# Reshaping a minibinder against a bacterial cytidylyltransferase

The target is 2-C-methyl-D-erythritol 4-phosphate cytidylyltransferase, a bacterial enzyme of isoprenoid precursor synthesis. The site is a surface of helices and adjoining loops, met by an 88-residue helical minibinder. All structures and outcomes here are computed predictions, not laboratory measurements.

Target sequence: MNTSVVIVCAGNSTRMGGVNKILLPLGERKVIGVTMQAFEKCESVAEIIIVCREADMPAIKEEAEKAGITKLKTCVTGGATRQESVINGIRQISKETELIAVHDGARPLVKPEHIEKVIKDAKVFGGATLGVPVKDTIKTVDDGLIADTPPRNKLYITQTPQIFKRSLYFEGIDFALEHGLDFTDDCQLVEAIGGKVAMTVGDYTNIKITTPEDIAIAEILLKQ

Starting binder: SLSPEQKESLKQSEKFRKKLYKLMMKKKKHEKLKRAGSSEDGEYDEEAEAETDALMKKLKKQFRAFREAREAKGLKTEIEVKYFEPNQ

In silico complex, binder last:
């Protein structure tokens, strides 16, 4: 089954020390290079589409070449919101695509075997997201006071990739556009239209790089 | 060309989508009132928000069960995409 991957690299605050964080060094590559390599290694992945700022496209294309990426189809510019950026990427997928994966460009440590596991679950259920159980006790808070302690064994932290059947995902996007809705992740698009989304358990090393400290952590985790 | 059962399945799917949309708008109103405290639309009501959350959770579960049951019979539940246009 053919899966198309949209990697989102055009968020609001993507700069870290004057450089787009996905272009910072990580191991022998750049963050985005390591990210693309994880998907390149997946037999189920047919193509990669990068959503980024126009100014970053030359550097990303150069990195793809140096990282040995053969599945990069195109780079497209992002939009005003994350949802618009994802839609811009989705418009570029081939007609033969059966599954659509959306992934954060700043998650370079995702493992190919976990990507394949999410793909398998998405085939079965219609949608799936990578995630991990919460480790800490979670509280709901109203006006600075603890209101509730949800059962920890039912709580997960979502990660990416988040993967959906083509038709189901298009229906979710269409619903959001019809009603002017802006969701914070792609699972919500499918939940809103009665689709199923499986939680596929990965591991805690699939961190999102958001701070300079995360780069140092990622270097350590990459060597494992 | 669609069978009566297929037409009814799509009609029920549309009804679920409309109901869910209405609850989502109610949820947005509760969140707005919570941030502002009050407005011309009313005052934040914690119990009303909790009721909306419970109804939305129940409706999502019912919609999933409906789609699963119809798909097990080979019936479509997705509505034709009208607002999203892929580039091909």
């Amino acid at each position: 089954m053919n899966t198309s991957v949209v990697i989102v690299c055009a968020g609001n605050s993507t700069r870290m020390g004057g450089v787009n964080k996905i272009l910072l060094p990580l191991g022998e590559r750049k963050v985005i290079g390591v990210t693309m390599q994880a998907f390149e290694k997946c037999e189920s992945v047919a193509e990669i589409i990068i959503v980024c700022r126009e100014a970053d496209m030359p550097a990303i294309k150069e990195e793809a070449e140096k990282a040995g990426i053969t599945k990069l189809k195109t780079c497209v510019t992002g939009g005003a919101t994350r949802q618009e950026s994802v839609i811009n990427g989705i418009r570029q997928i081939s007609k033969e695509t059966e599954l659509i994966a959306v992934h954060d460009g700043a998650r370079p440590l995702v493992k190919p075997e976990h990507i394949e596991k999410v793909i398998k679950d998405a085939k079965v259920f219609g949608g799936a997201t990578l995630g991990v159980p919460v480790k800490d006790t979670i509280k709901t808070v109203d006006d600075g006071l603890i209101a509730d302690t949800p059962p920890r064994n039912k709580l997960y932290i979502t990660q990416t990739p988040q993967i959906f059947k083509r038709s189901l995902y298009f229906e979710g996007i269409d619903f959001a556009l019809e009603h002017g809705l802006d969701f914070t992740d792609d699972c919500q698009l499918v939940e809103a239209i009665g689709g199923k989304v499986a939680m596929t358990v990965g591991d805690y090393t699939n961190i999102k790089i958001t701070t300079p400290e995360d780069i140092a952590i990622a270097e350590i985790l990459l060597k494992q | 060309s669609l069978s009566p059962e297929q037409k009814e399945s799509l009609k029920q799917s549309e009804k679920f989508r409309k109901k869910l949309y209405k609850l989502m708008m109610k949820k947005k109103k509760h969140e707005k009132l919570k941030r502002a405290g009050s407005s011309e639309d009313g005052e934040y009501d914690e119990e009303a928000e909790a009721e909306t959350d419970a109804l939305m959770k129940k409706l999502k579960k019912q919609f999933r069960a409906f789609r699963e049951a119809r798909e097990a019979k080979g019936l479509k539940t997705e509505i034709e995409v009208k607002y999203f246009e892929p580039n091909q």

Each variant is compared with the baseline, the best design so far. Changed positions always belong to the binder.

## 1. Positions 46 and 83

The changes are E to H at position 46 and Y to H at position 83. E46 sits near the similarly charged target D142, while Y83 touches target D174 and E178.

The pair is predicted to be harmless, and the baseline stays. The histidines add hydrogen bonds to target D142 and D174, which may only replace bonds to water.

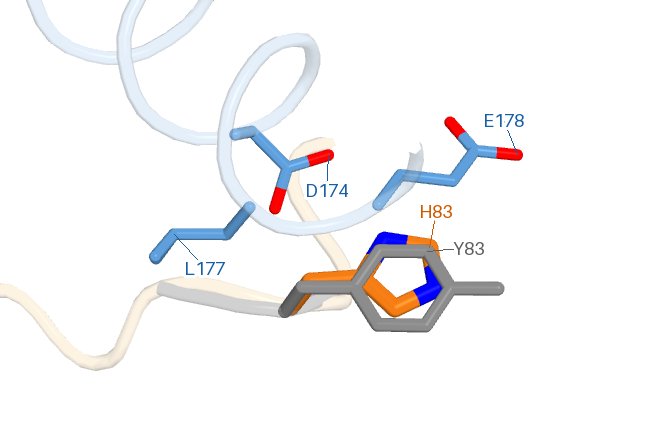
Y to H at position 83 beside target D174, L177 and E178, with the old side chain gray, the new orange and target residues blue. Only one of the repeated predictions is pictured each time, with dashes for its possible hydrogen bonds; a bond that most other predictions lack is treated as absent in the text.

## 2. Position 1

The change is S to Q at position 1, a terminal residue with no lasting target contact.

The variant scores level with the baseline and is set aside. Glutamine also stays clear of the target, which probably explains the indifference.

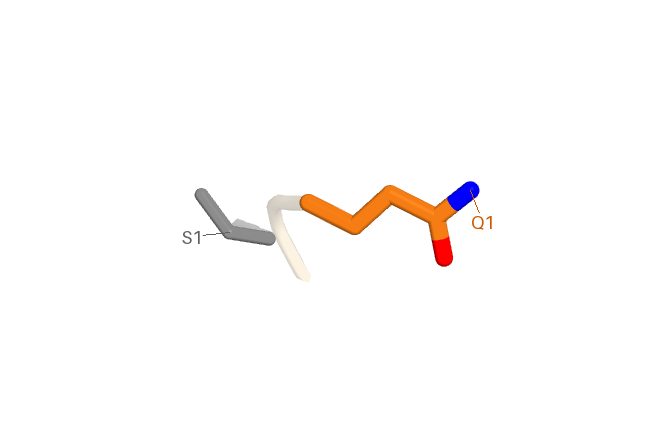
S to Q at position 1, with no target residue near enough to draw.

## 3. Positions 78, 79 and 80

Helix 3 takes E to K at position 78, I to F at position 79 and E to V at position 80. E78 and I79 graze target E171, and E80 grazes target D174.

The modelled interface improves greatly, and this becomes the baseline. Only V80 makes steady contact, against target E171, but binder R17 and L20 gain partners. Removing two negative charges beside an acidic surface may help, though no single change can take the credit.

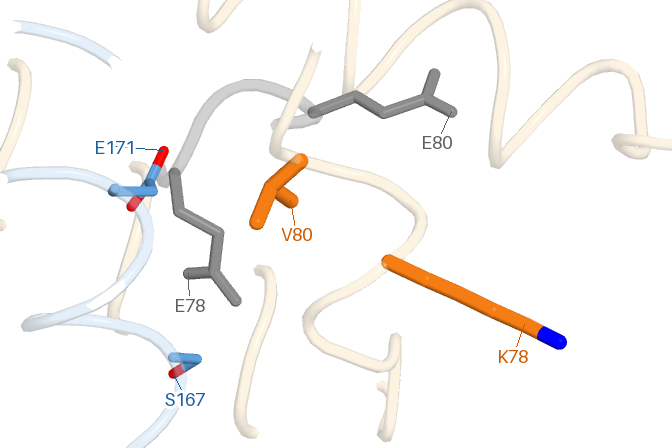
E to V at position 80 and E to K at position 78, near target S167 and E171.

## 4. Positions 24, 80 and 84

This variant combines M to V at position 24, V to H at position 80 and F to Y at position 84. M24 touches target F175, L181 and F183, and V80 meets target E171. F84 fills a largely hydrophobic pocket including target I87, I90, F170 and I173.

It scores below the baseline and is dropped. H80 reaches target F170 and E171, but V24 only brushes target L181, and Y84 keeps only F170. Lost packing at two nonpolar patches is the likely cost.

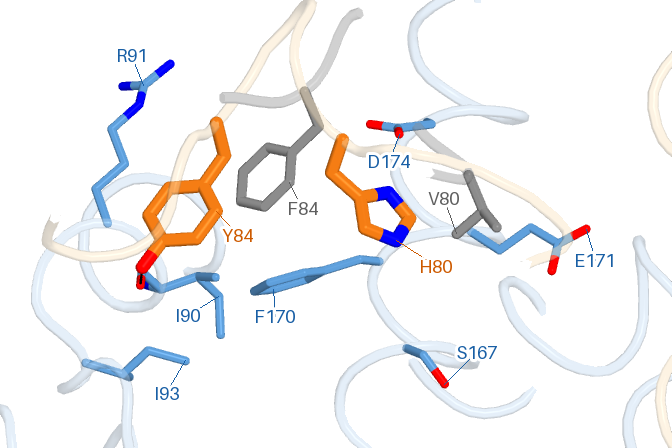
F to Y at position 84 and V to H at position 80, near target I90, R91, F170 and E171.

## 5. Positions 13, 20 and 21

Helix 1 takes S to Y at position 13, L to G at position 20 and Y to E at position 21. S13 skims target E171, L20 rests on target F175 and I193, and Y21 covers target F175, H179 and L181.

The combination is predicted to be severely damaging and is rejected. No reliable placement emerges, so new contacts are unknown. Plausibly, glycine removes packing and loosens the helix, while glutamate brings charge to a nonpolar patch.

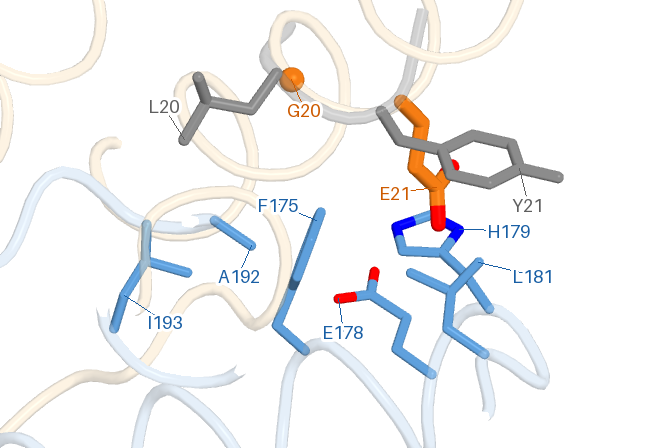
Y to E at position 21 and L to G at position 20, overlaid on the earlier pose near target F175, H179, L181 and I193.

## 6. Position 82

The change is K to N at position 82, whose backbone hydrogen-bonds to target D174.

It is predicted to be tolerated but is not kept. N82 instead lies against target F170 and neighbouring contacts rearrange, apparently an even trade.

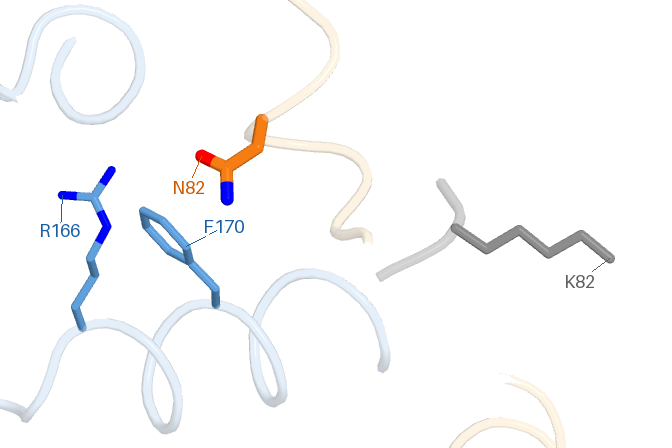
K to N at position 82 near target R166 and F170, with the old binder overlaid on the new pose.

## 7. Positions 24 and 71

The changes are M to E at position 24 and E to K at position 71. M24 sits on the patch around target F175, and E71 forms a salt bridge with target K165.

Together they are predicted to weaken binding sharply, so neither stays. The binder cannot be placed with confidence. Burying a carboxylate and facing lysine with lysine could each be responsible.

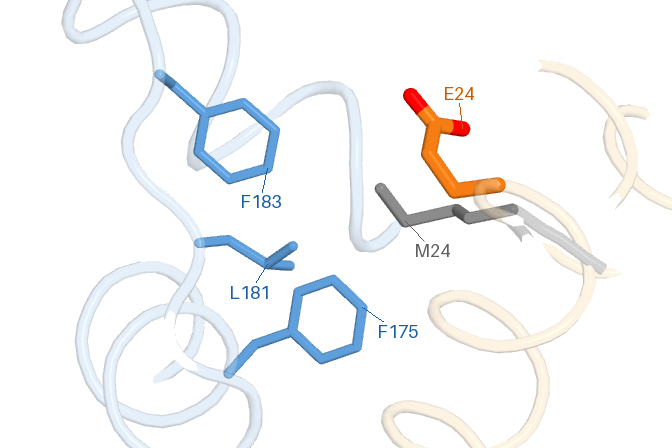
M to E at position 24, overlaid on the earlier pose beside target F175, L181 and F183.

## 8. Position 17

The change is R to H at position 17 in helix 1. R17 forms salt bridges with target E171, D174 and E178 and touches F175.

The variant scores far above the baseline and replaces it. H17 hydrogen-bonds to target E171 and E178 and nestles against D174 and F175. The binder shifts, and its K78 backbone now bonds to target D174. The compact ring may allow a fit worth more than the salt bridges.

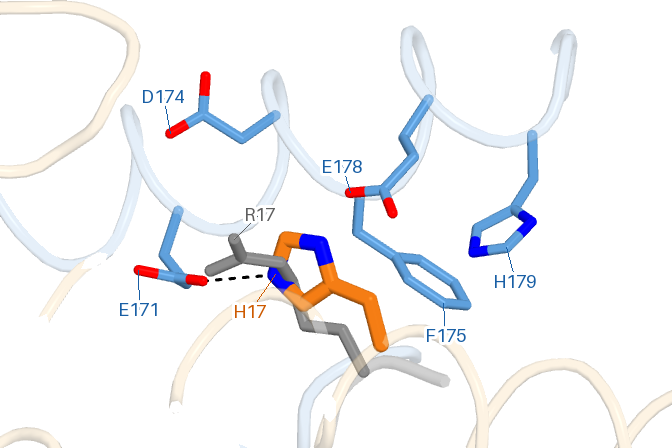
R to H at position 17, among target E171, D174, F175 and E178.

## 9. Position 64

The change is R to N at position 64 in helix 2. R64 lies against target G194 and hydrogen-bonds to its backbone.

The modelled interface deteriorates markedly, so arginine stays. N64 touches only target K196, the pose moves, and binder H17 loses its bond to target E178. Asparagine is probably too short to hold this loop as arginine does.

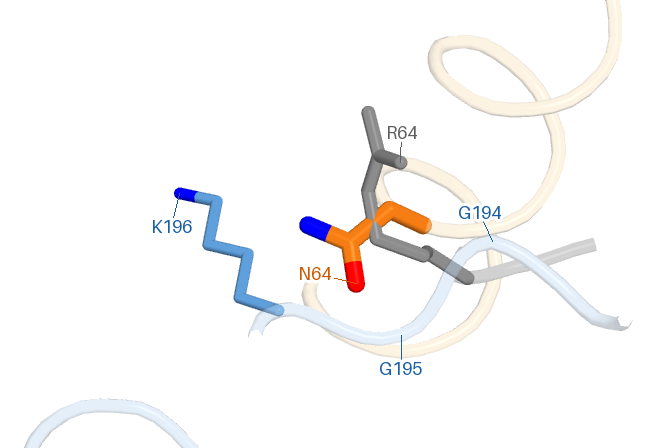
R to N at position 64, beside target G194, G195 and K196.

## 10. Positions 59 and 80

This variant pairs L to V at position 59 with V to E at position 80. L59 has no stable target partner, while V80 now touches target F170.

The pair is predicted to be advantageous and joins the baseline. V59 remains off the interface, while E80 keeps the F170 contact and adds a salt bridge to target R166, the likelier source of the gain. Glutamate is also the starting residue here, so its value seems to depend on the pose.

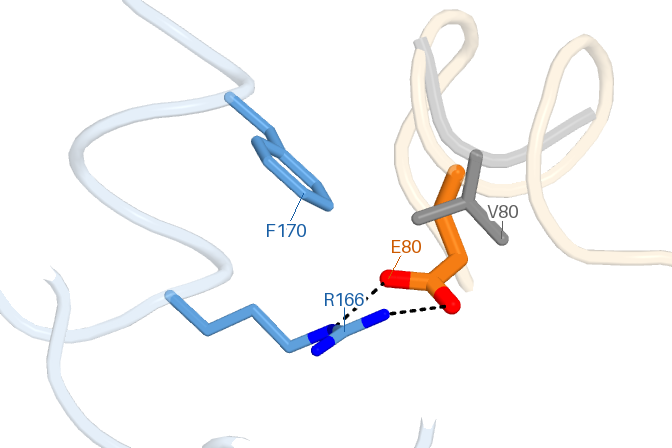
V to E at position 80, beside target R166 and F170.

## 11. Positions 13, 64 and 79

The changes are S to N at position 13, R to Y at position 64 and F to W at position 79. S13 skims target E171, and R64 bonds to target G194. By now F79 occupies the pocket of target I87, I90, F170 and I173, once held by binder F84.

The set is predicted to be harmful and is discarded. N13 bonds to target E171 and W79 retains the pocket, but Y64 loses target G194. That loss echoes variant 9 and may be the cause, although tryptophan's bulk could contribute.

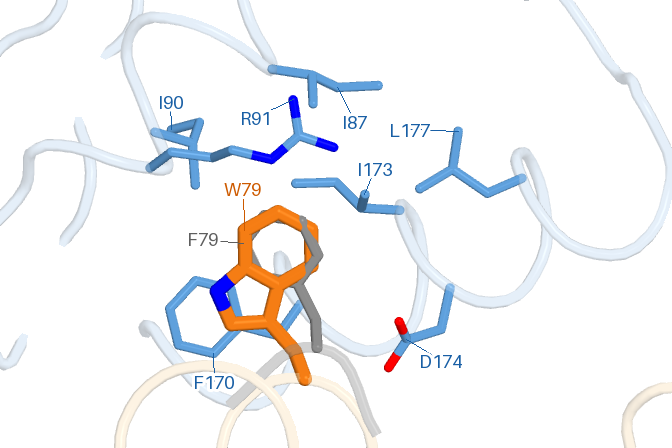
F to W at position 79, among target I87, I90, R91, F170 and I173.

## 12. Position 77

The change is T to N at position 77, a loop residue resting on target S167 and F170.

The predicted effect is neutral, and threonine stays. N77 keeps target F170 and bonds to the S167 backbone, seemingly a comparable arrangement.

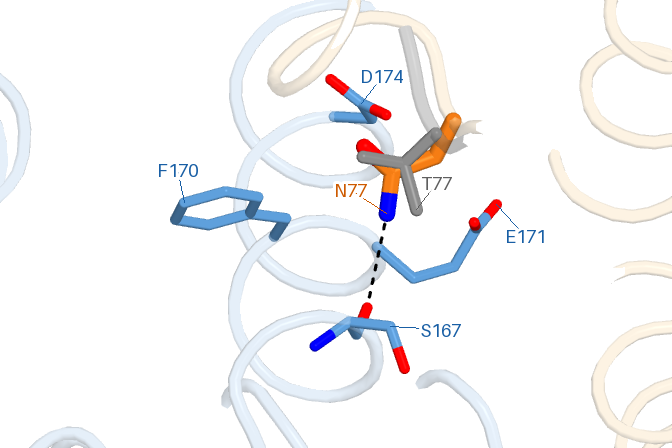
T to N at position 77, near target S167 and F170.

## 13. Positions 79 and 84

Helix 3 takes F to K at position 79 and F to Q at position 84. F79 fills the pocket, while F84 now lies against target R91, I93 and F170.

The modelled interface deteriorates, and both phenylalanines stay. K79 loses target I87 and I90 and approaches the positive R91, while Q84 hardly reaches target K95. Polar side chains probably cover this nonpolar surface poorly, though their separate costs are unknown.

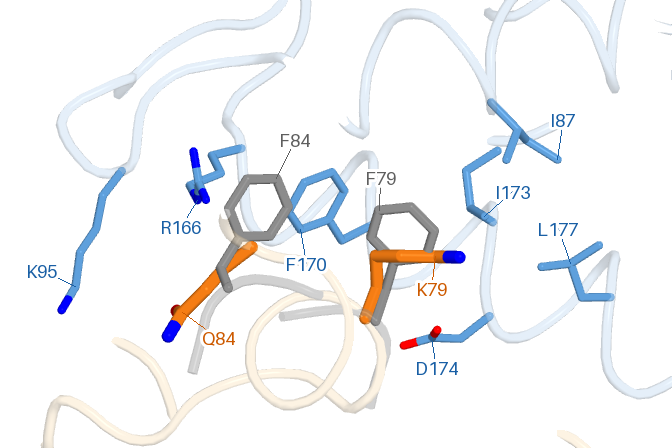
F to K at position 79 and F to Q at position 84, near target I87, K95, F170 and I173.

## 14. Positions 24 and 77

The changes are M to I at position 24 and T to S at position 77. M24 spans target F175, L181 and F183, and T77 meets target S167 and F170.

The variant scores about the same, leaving the baseline in place. I24 keeps only target F175, and S77 makes glancing contacts. Hydrophobic contact with F175 may be enough at position 24.

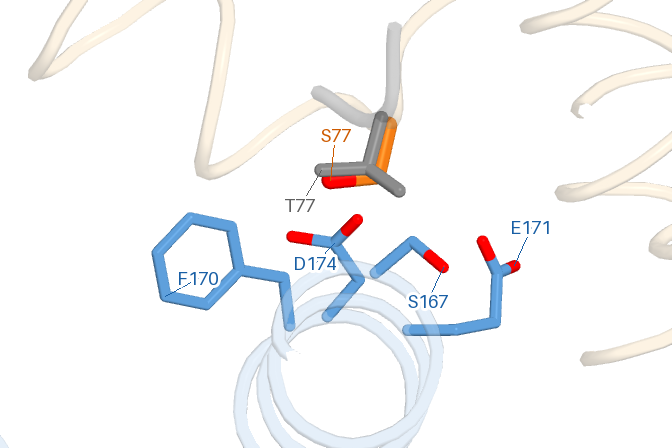
T to S at position 77, near target S167, F170, E171 and D174.

## 15. Position 60

The change is K to Y at position 60 in helix 2. K60 bonds to the backbone of target E191 and touches A192 and G194.

Tyrosine is predicted to be tolerated but is not adopted. It gives up the hydrogen bond and adds packing against target I193, which perhaps compensates.

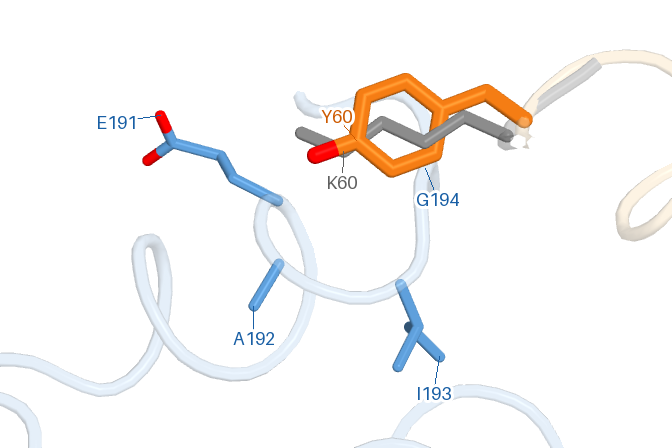
K to Y at position 60, beside target E191, A192, I193 and G194.

## What this target wants

The best design is variant 10, which carries forward variants 3 and 8, with position 80 returned to glutamate. It scores far above the start, with a confidently predicted interface.

Final binder: SLSPEQKESLKQSEKFHKKLYKLMMKKKKHEKLKRAGSSEDGEYDEEAEAETDALMKKVKKQFRAFREAREAKGLKTKFEVKYFEPNQ

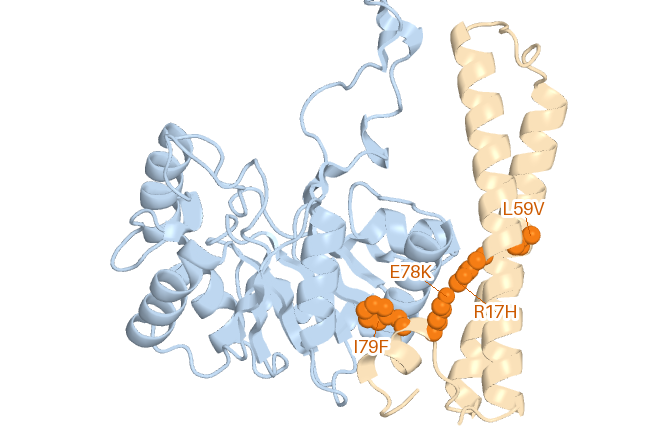
The final complex, with the target pale blue, the binder pale orange and side chains that differ from the start as orange spheres.

The predictions favor covering two hydrophobic areas. Binder L20, Y21 and M24 surround target F175, with isoleucine tolerated at position 24. Binder F79 and F84 supply aromatic rings around target F170.

Among polar contacts, they favor a compact histidine at binder position 17 against the target's acidic helix, and a long arginine at position 64 reaching the target G194 backbone. Single changes support both. Glutamate at position 80 appears useful when it can reach target R166, while positions 1, 60 and 77 accept the alternatives tried.

The predictions argue against shortening position 64 and, on the evidence of combined changes, against putting charged, strongly polar or very small residues on either hydrophobic area.